The target was the HTH araC/xylS-type domain of GlxA, an HTH-type transcriptional regulator from Rhizobium meliloti.

Target sequence: LAVLEKMETAIERPLDRTAMARLAGVSPRHLDRLFREHRGTGFLDTYREIRLRHARRLLQQSPLSIPEIAYATGFSSPAHFSNAFKRLFSQTPGSLRRR

Starting minibinder sequence: SPFNEEDYRRLAAGENDPAARQRLLAAIRKLIDYFRDALRRGKGSADTVIMVNNLEKLYRKVAAGQATREELLLLFLLYRMFFPEEQ

Structure prediction before any mutation:
Amino acid sequence: LAVLEKMETAIERPLDRTAMARLAGVSPRHLDRLFREHRGTGFLDTYREIRLRHARRLLQQSPLSIPEIAYATGFSSPAHFSNAFKRLFSQTPGSLRRR
Amino acid sequence: SPFNEEDYRRLAAGENDPAARQRLLAAIRKLIDYFRDALRRGKGSADTVIMVNNLEKLYRKVAAGQATREELLLLFLLYRMFFPEEQ
Repeated sequence: LAVLEKMETAIERPLDRTAMARLAGVSPRHLDRLFREHRGTGFLDTYREIRLRHARRLLQQSPLSIPEIAYATGFSSPAHFSNAFKRLFSQTPGSLRRR
Repeated sequence: SPFNEEDYRRLAAGENDPAARQRLLAAIRKLIDYFRDALRRGKGSADTVIMVNNLEKLYRKVAAGQATREELLLLFLLYRMFFPEEQ
């Protein structure tokens, strides 16, 4: 529980695009366009990368299982997490951890 | 030193941390300056103007100690997304 609380305070439960847009004072479409204009990638893709980089730190620095990390970083399943992780980092979460 | 994840966590937990608050205010100013510079270079849009206005409002709420947990999360995420090298 304490480890999960630390993980949640490091990255809050993911806010969806609608909630983030509301807080930013723009429509979801406008939020995504703003990110494309200034970052070259839409909001959701950018946010997923941040969650994946946090998950990478957890893989290297914590004893949490891969499913626990997937859920703690806001992914709907370990499979979705592993696929997204491999796409971004060119290696699986398991491969990174075996080092 | 730049605004960081530990600063965010302490502020979101409601801790009275003036140094973390000042680092967050500086981070918001960097975001505002980033978007204003984009507007000056013709690289922004109406959405950019709206974002600047909302960041100014959030700046004042943070300075007054009145930002909500959700607003602090938004600011932390925006800062990380636009200044990833300062993590």

All structures and binding effects were computational predictions, and none was measured experimentally.

## Trial 1

L73R+F76Y altered binder helix 4, where L73 rested against target L15 and F76 only grazed target A10. Predicted binding was stronger, and the variant became the parent sequence, the basis for subsequent comparison. R73 hydrogen-bonded to the backbone of target A10, R13 and P14, while Y76 settled against target A10. Arginine can donate hydrogen bonds to exposed carbonyls, which plausibly outweighed repulsion from target R13, although neither substitution was tested alone.

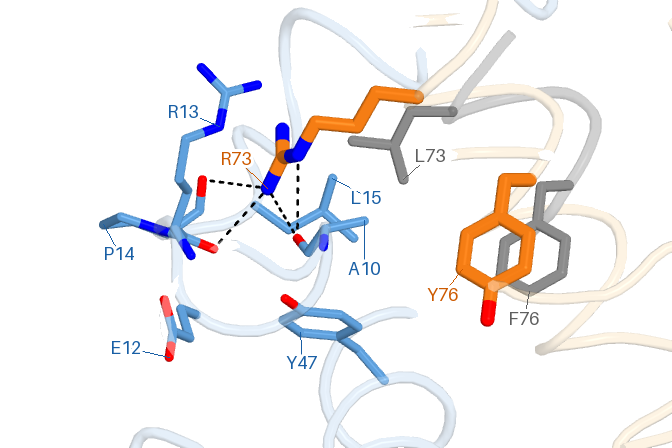
L73R+F76Y with target A10, R13, P14 and L15, showing old side chains in gray, new ones in orange and target residues in blue. Dashes in these pictures mark polar contacts in a single prediction; a bond that most other predictions lack is treated as absent in the text.

## Trial 2

I50A+F82M replaced a helix 3 residue touching target G25 and V26 and a helix 4 residue touching target F35, H38 and R39. The calculation showed little preference, so the parent sequence was retained. A50 made only marginal contact, and M82 kept target F35 and R39 but not H38. Neither original side chain appeared essential, though opposing effects could have canceled.

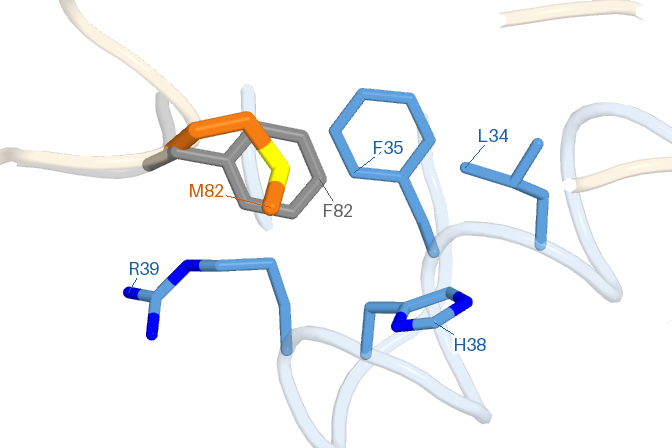
F82M beside target L34, F35, H38 and R39.

## Trial 3

In helix 3, D47N+T48F replaced residues that hydrogen-bonded to target H30 and H38, respectively. The variant was inferior by the score and was discarded. N47 touched only target V26, and F48 lay against target L34 and H38. Both hydrogen bonds were gone, as was contact between binder M51 and target L34; the added ring apparently did not compensate.

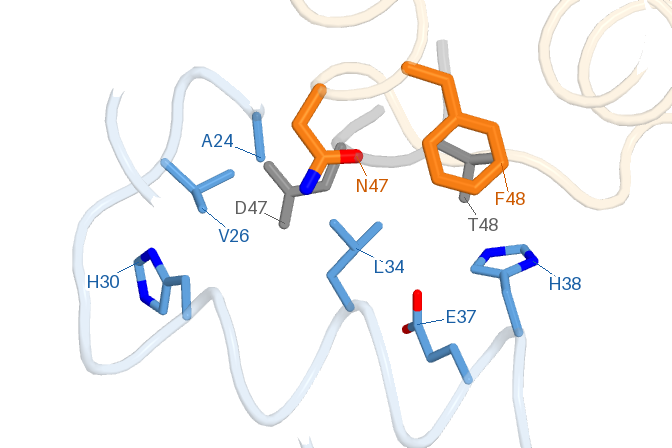
D47N+T48F near target V26, H30, L34 and H38.

## Trial 4

F35Y+D47S+M81E spanned helices 2 to 4. Binder F35 had touched target L34 and H38, binder D47 had contacted target V26 and H30, and M81 had nestled among target F35, F43, T46, Y47 and I50. Predicted binding was far weaker, and the parent sequence stood. No reliable complex was obtained, so new contacts could not be assigned. Burying glutamate in the largely hydrophobic site of M81 was a likely cost, but the other substitutions may have contributed.

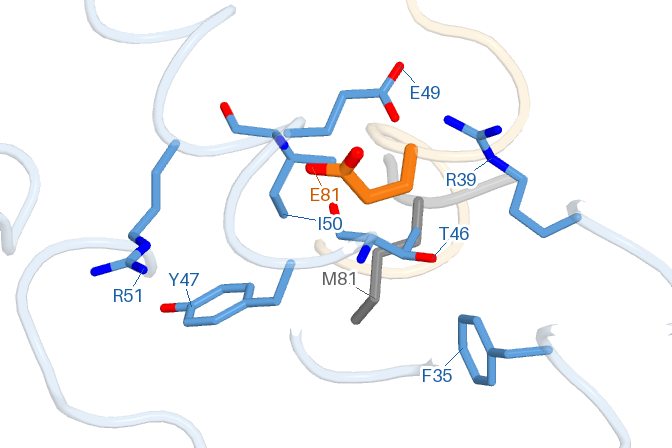
M81E laid onto the earlier design's pose, with target F35, T46, Y47 and I50.

## Trial 5

M51N+N54M+L77I came next. In helix 3, M51 had touched target A24 and L34, and N54 had hydrogen-bonded to the target A24 backbone; in helix 4, L77 had touched target A10, L15 and Y47. The calculation strongly disfavored the combination, which was dropped. The binding arrangement was too uncertain to interpret. Swapping polar and nonpolar character at binder positions 51 and 54 may have mismatched both sites, and the branching of isoleucine may have fitted poorly.

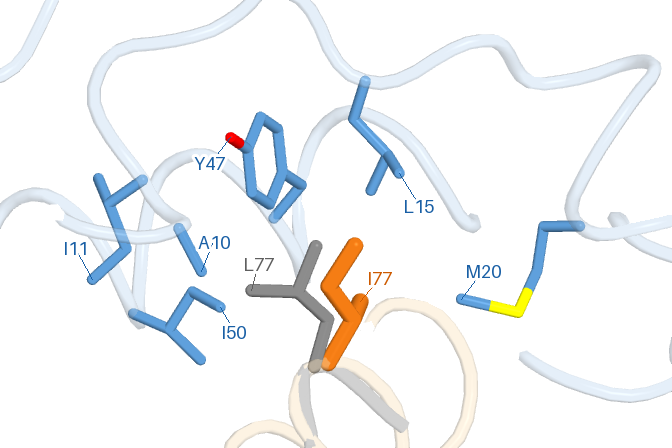
L77I superimposed on the earlier design's pose, near target A10, L15 and Y47.

## Trial 6

L74Y+L78Q replaced neighboring leucines on helix 4, the first contacting target A19, M20 and L23 and the second target M20 and F35. This variant was far inferior by the score and was not kept. It could not be placed on the target with confidence. A bulky ring and a polar amide probably suited this hydrophobic surface less well than leucine did.

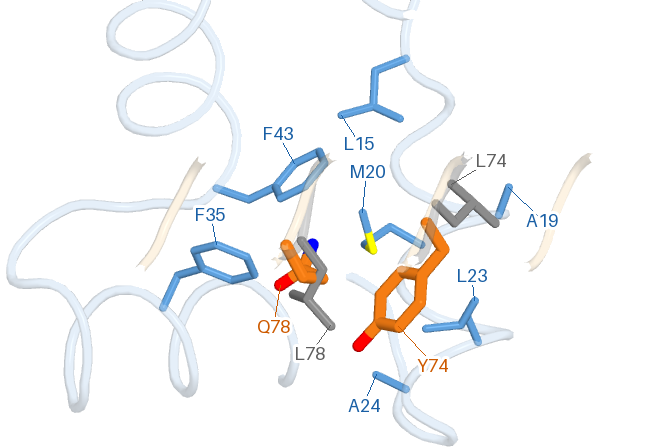
L74Y+L78Q overlaid on the earlier design's pose, with target A19, M20, L23 and F35.

## Trial 7

D47E lengthened the helix 3 acid that touched target V26 and hydrogen-bonded to target H30. Predicted binding was essentially unchanged, and D47 remained. E47 preserved those contacts and added a salt bridge to target R33. The ion pair seemed to be worth little, perhaps because water competed for both charges.

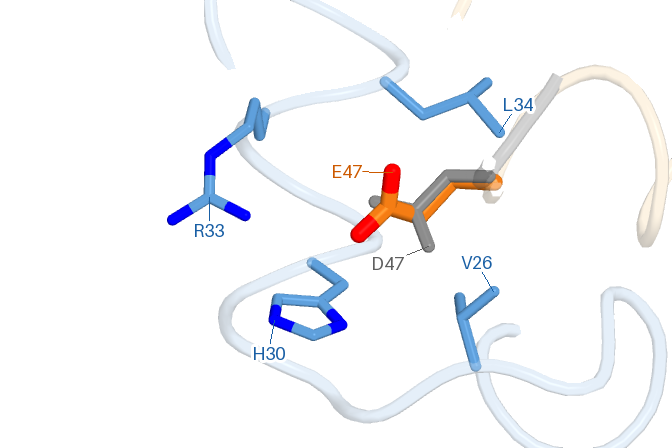
D47E with target V26, H30, R33 and L34.

## Trial 8

E5F+E70D+R80S affected helices 1 and 4. Binder E5 had touched target T9, E70 had formed a salt bridge with target R13, and R80 had lain against target I50, near the like-charged target R57. The calculation disfavored the variant, leaving the parent sequence in place. F5 met target I11, D70 touched target L23 instead of pairing with R13, and S80 scarcely reached target I50. Shortening the helix 4 side chains may have cost more than was gained by removing a repulsion.

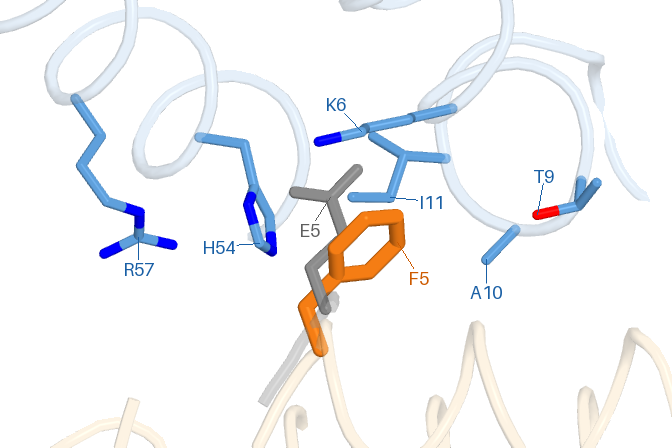
E5F near target T9, A10 and I11.

## Trial 9

E5Q+M81F neutralized the helix 1 residue beside target T9 and replaced the methionine lodged among target F35, F43, T46, Y47 and I50. Weaker binding was predicted, and neither substitution was adopted. Q5 touched target E8 and hydrogen-bonded to the target K6 backbone, while F81 kept the same partners as methionine. The contacts did not explain the decline, although a rigid ring may have fitted less comfortably than a flexible chain.

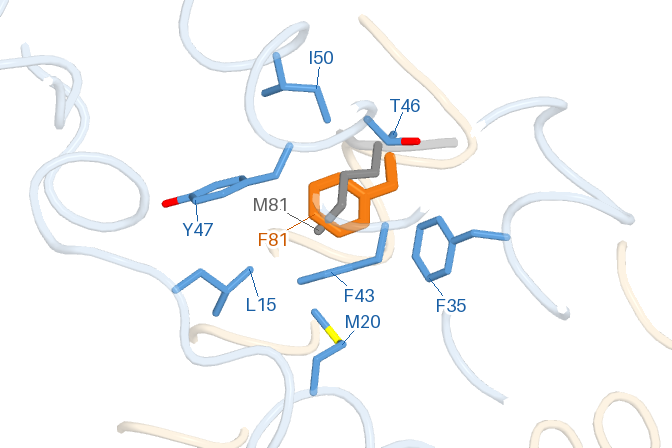
M81F among target F35, F43, T46, Y47 and I50.

## Trial 10

I50A+A64S+E86D combined removal of the helix 3 isoleucine beside target G25 and V26 with substitutions at two binder positions lacking persistent target contact. The variant was superior by the score and became the parent sequence. A50 only brushed the target, and S64 and D86 remained unengaged, but binder M51 gained a main-chain hydrogen bond with target A24 and binder N54 reached target L23. A smaller residue may have let helix 3 settle closer. However, I50A had brought no gain alongside F82M, so the cause remained uncertain.

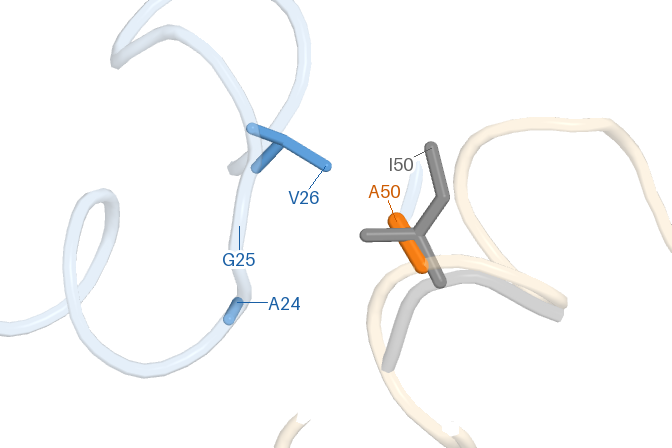
I50A beside target A24, G25 and V26.

## Trial 11

Y34R+P84K replaced a helix 2 tyrosine that lay against target H38 and hydrogen-bonded to its backbone, and a loop proline at the fringe of target R39 and R53. Predicted binding weakened, so the pair was set aside. R34 kept the hydrogen bond without the ring packing, and K84 found no lasting partner. Lost aromatic contact, or added positive charge near target arginines, could have been responsible.

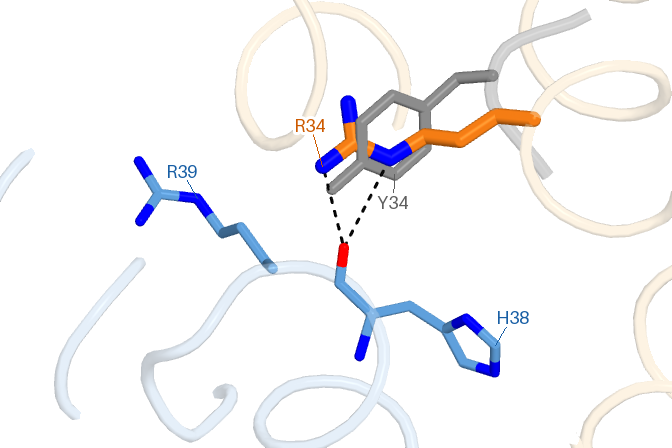
Y34R with target H38 and R39.

## Trial 12

In R9A+R73W+L74Y, binder R9 of helix 1 had no regular partner, R73 had bonded to the backbone of target A10, R13 and P14, and L74 had touched target A19, M20 and L23. The substitutions were heavily disfavored by the calculation and were discarded. A9 touched target K6, W73 met target L15 but retained backbone bonding only to target R13, and Y74 contacted target M20, L23 and A24. Binder M51 lost its main-chain bond to target A24. The diminished hydrogen bonding and crowding by tyrosine were both plausible causes.

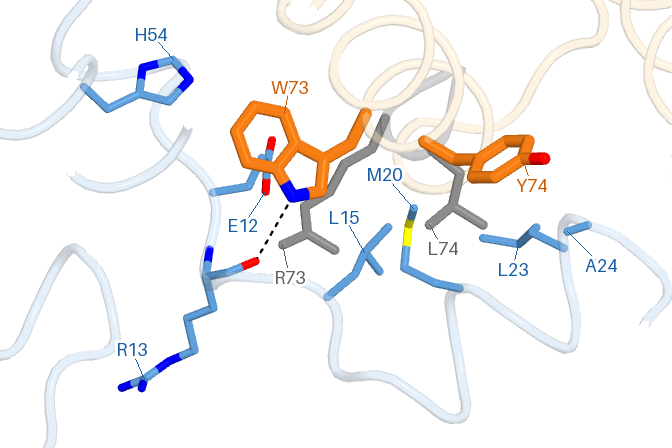
R73W+L74Y near target R13, L15, M20, L23 and A24.

## Trial 13

K43R altered a binder loop residue that only skirted target E37 and H38. The variant was comparable by the score, and lysine was retained. R43 remained marginal to target H38, consistent with a peripheral position. A salt bridge between binder D47 and target R33 disappeared without evident cost.

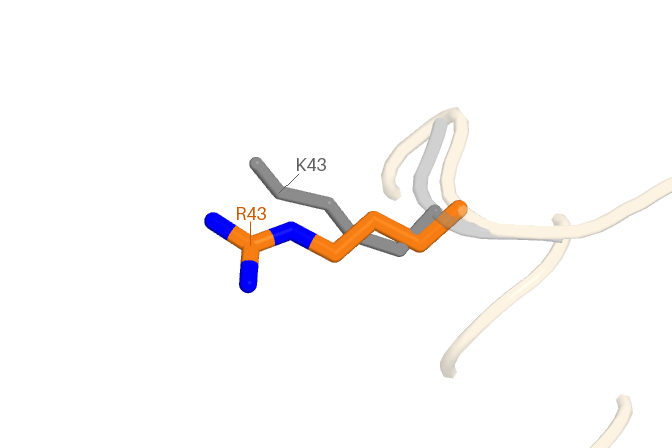
K43R, with no target residue close enough to be drawn.

## Trial 14

R9L+L77M replaced the unengaged helix 1 arginine and the helix 4 leucine against target A10 and Y47. Predicted binding hardly moved, and the parent sequence stayed. L9 grazed target V3 and M7, while M77 kept the leucine's partners and added target L15. Either aliphatic side chain appeared adequate at binder position 77.

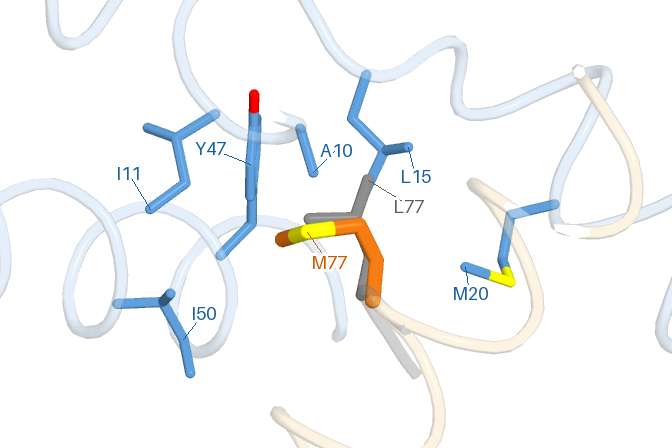
L77M with target A10, L15 and Y47.

## Trial 15

S45Y+M51W enlarged a loop serine hydrogen-bonded to target E37 and the helix 3 methionine against target A24 and L34. The result was inferior by the score and was not carried forward. Y45 kept the hydrogen bond and also touched target R33, while W51 extended to target V26 and L31. However, the main-chain bond to target A24 vanished, and binder T48 separated from target H38. The added bulk may have displaced neighboring residues.

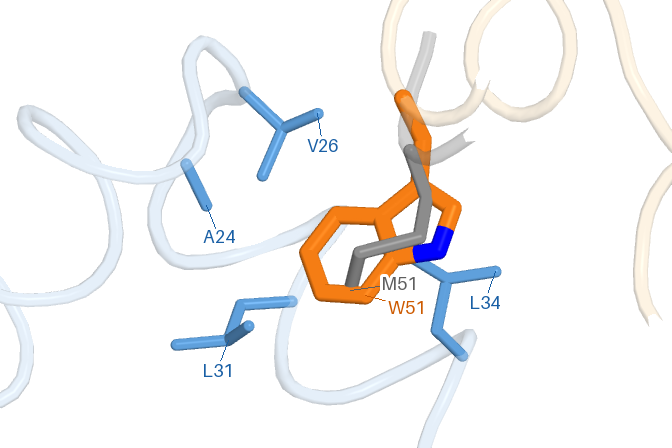
M51W among target A24, V26, L31 and L34.

## Trial 16

T48K replaced the helix 3 threonine that touched and hydrogen-bonded to target H38. The calculation favored this substitution, which entered the parent sequence. K48 lay along target L34 and formed a salt bridge with target E37, while binder Y34 switched its hydrogen bond from the backbone of target H38 to the side chain. Lysine probably suited the site by providing both a nonpolar stem and a complementary charge. The gain came despite loss of the main-chain bond between binder M51 and target A24.

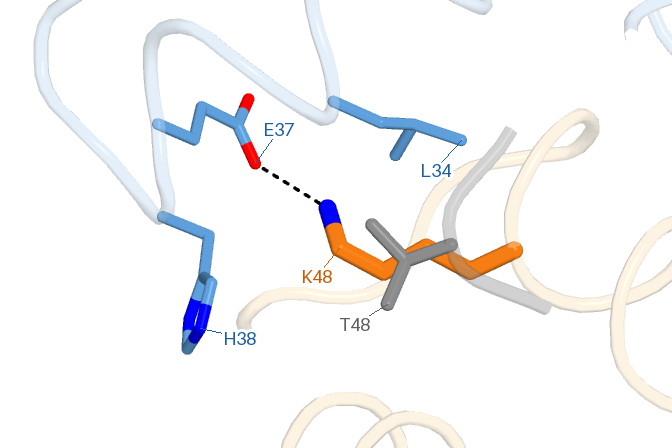
T48K with target L34, E37 and H38.

## Trial 17

Y34H+R73Y+M81F altered the binder's tyrosine on target H38, its arginine on the backbone of target A10, R13 and P14, and its methionine among target L15, F35, F43, T46 and Y47. Much weaker binding was predicted, and the parent sequence was kept. The binder shifted: H34 nearly lost target H38, Y73 touched target E12, L15 and Y47 without backbone bonds, and F81 left target F43 and Y47 for H38 and R39. Disturbing several anchors together probably unseated the interface.

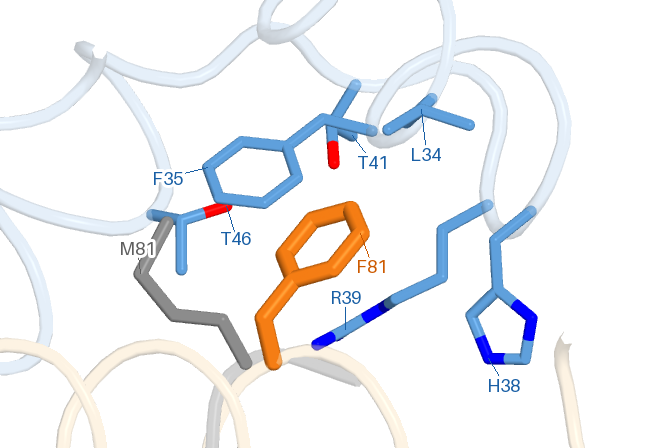
M81F with the old binder laid onto the new pose, near target F35, H38, R39 and T46.

## Trial 18

R73H+F82M replaced the same backbone-binding arginine and the helix 4 phenylalanine against target F35 and H38. By the score the variant was greatly inferior, and it was dropped. M82 preserved its predecessor's contacts, whereas H73 bonded only to target A10. Binder E70 lost its salt bridge to target R13, and binder L77 and M81 lost target L15. Because F82M had been tolerated alongside I50A, the shorter reach of histidine was the likelier cause.

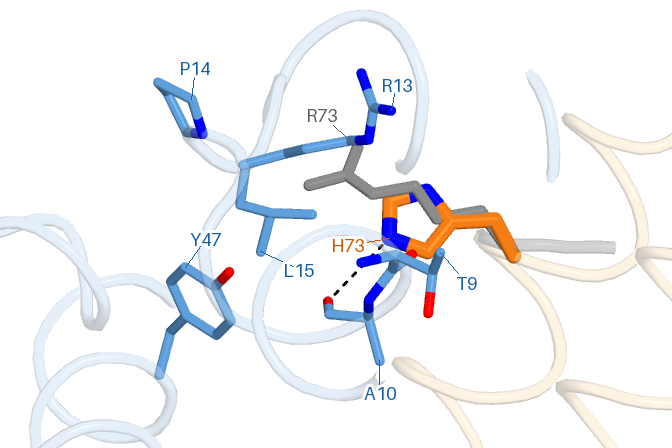
R73H beside target A10, R13, P14 and L15.

## Trial 19

D47Y+L58A altered helix 3, where D47 touched target V26, H30 and L34, and L58 touched target L23. Predicted binding strengthened, and both substitutions were adopted. Binder Y47 rested against target H30 and L34, while A58 made no sustained contact. Binder N54 gained contact with target G25, and binder R73 hydrogen-bonded to target Y47. An aromatic ring may have covered this surface better than an acid, but the contribution of L58A was not separated.

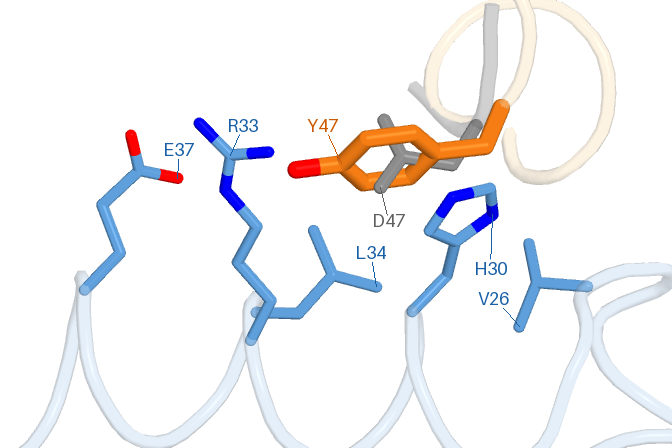
D47Y with target H30, R33 and L34.

## Final design

The best design carried D47Y+T48K+I50A+L58A+A64S+L73R+F76Y+E86D. Its predicted binding was far stronger than that of the starting sequence, and its interface was modeled with confidence.

Final sequence: SPFNEEDYRRLAAGENDPAARQRLLAAIRKLIDYFRDALRRGKGSAYKVAMVNNLEKAYRKVASGQATREELRLLYLLYRMFFPEDQ

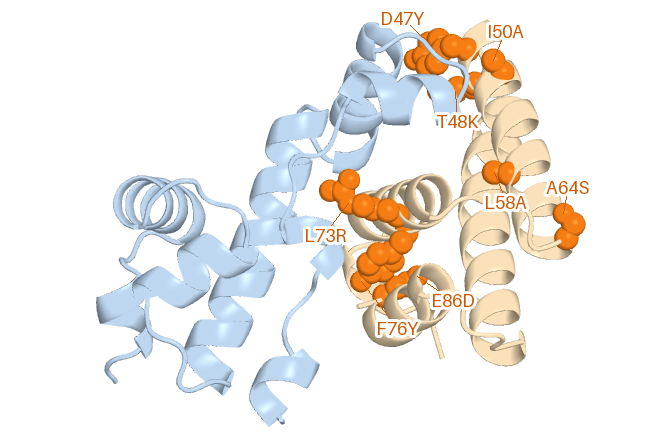
The final complex, with the target in pale blue, the binder in pale orange and side chains differing from the start as orange spheres.

## What the predictions favored

The predictions favored a hydrophobic face on binder helix 4, with L74, L77, L78 and M81 covering target L15, M20, L23, F35, F43 and Y47. Methionine appeared acceptable at binder positions 77 and 82. Beside this face, a long hydrogen-bond donor, binder R73, reached the backbone of target A10, R13 and P14, supported by binder Y76 on target A10 and binder E70 paired with target R13.

Around target H30, L34, E37 and H38, the favored binder had tyrosines at positions 34 and 47, methionine at 51 and lysine at 48, the only gain traced to a single substitution. Alanine sufficed at binder positions 50 and 58, and pairing an acid with target R33 offered no evident benefit.

The calculation disfavored variants that replaced binder R73 or Y34, placed polar or charged side chains at binder positions 51, 78 or 81, or introduced aromatic rings at 48, 51, 74 or 81. These substitutions were all made in combinations, so their individual costs remained inferences.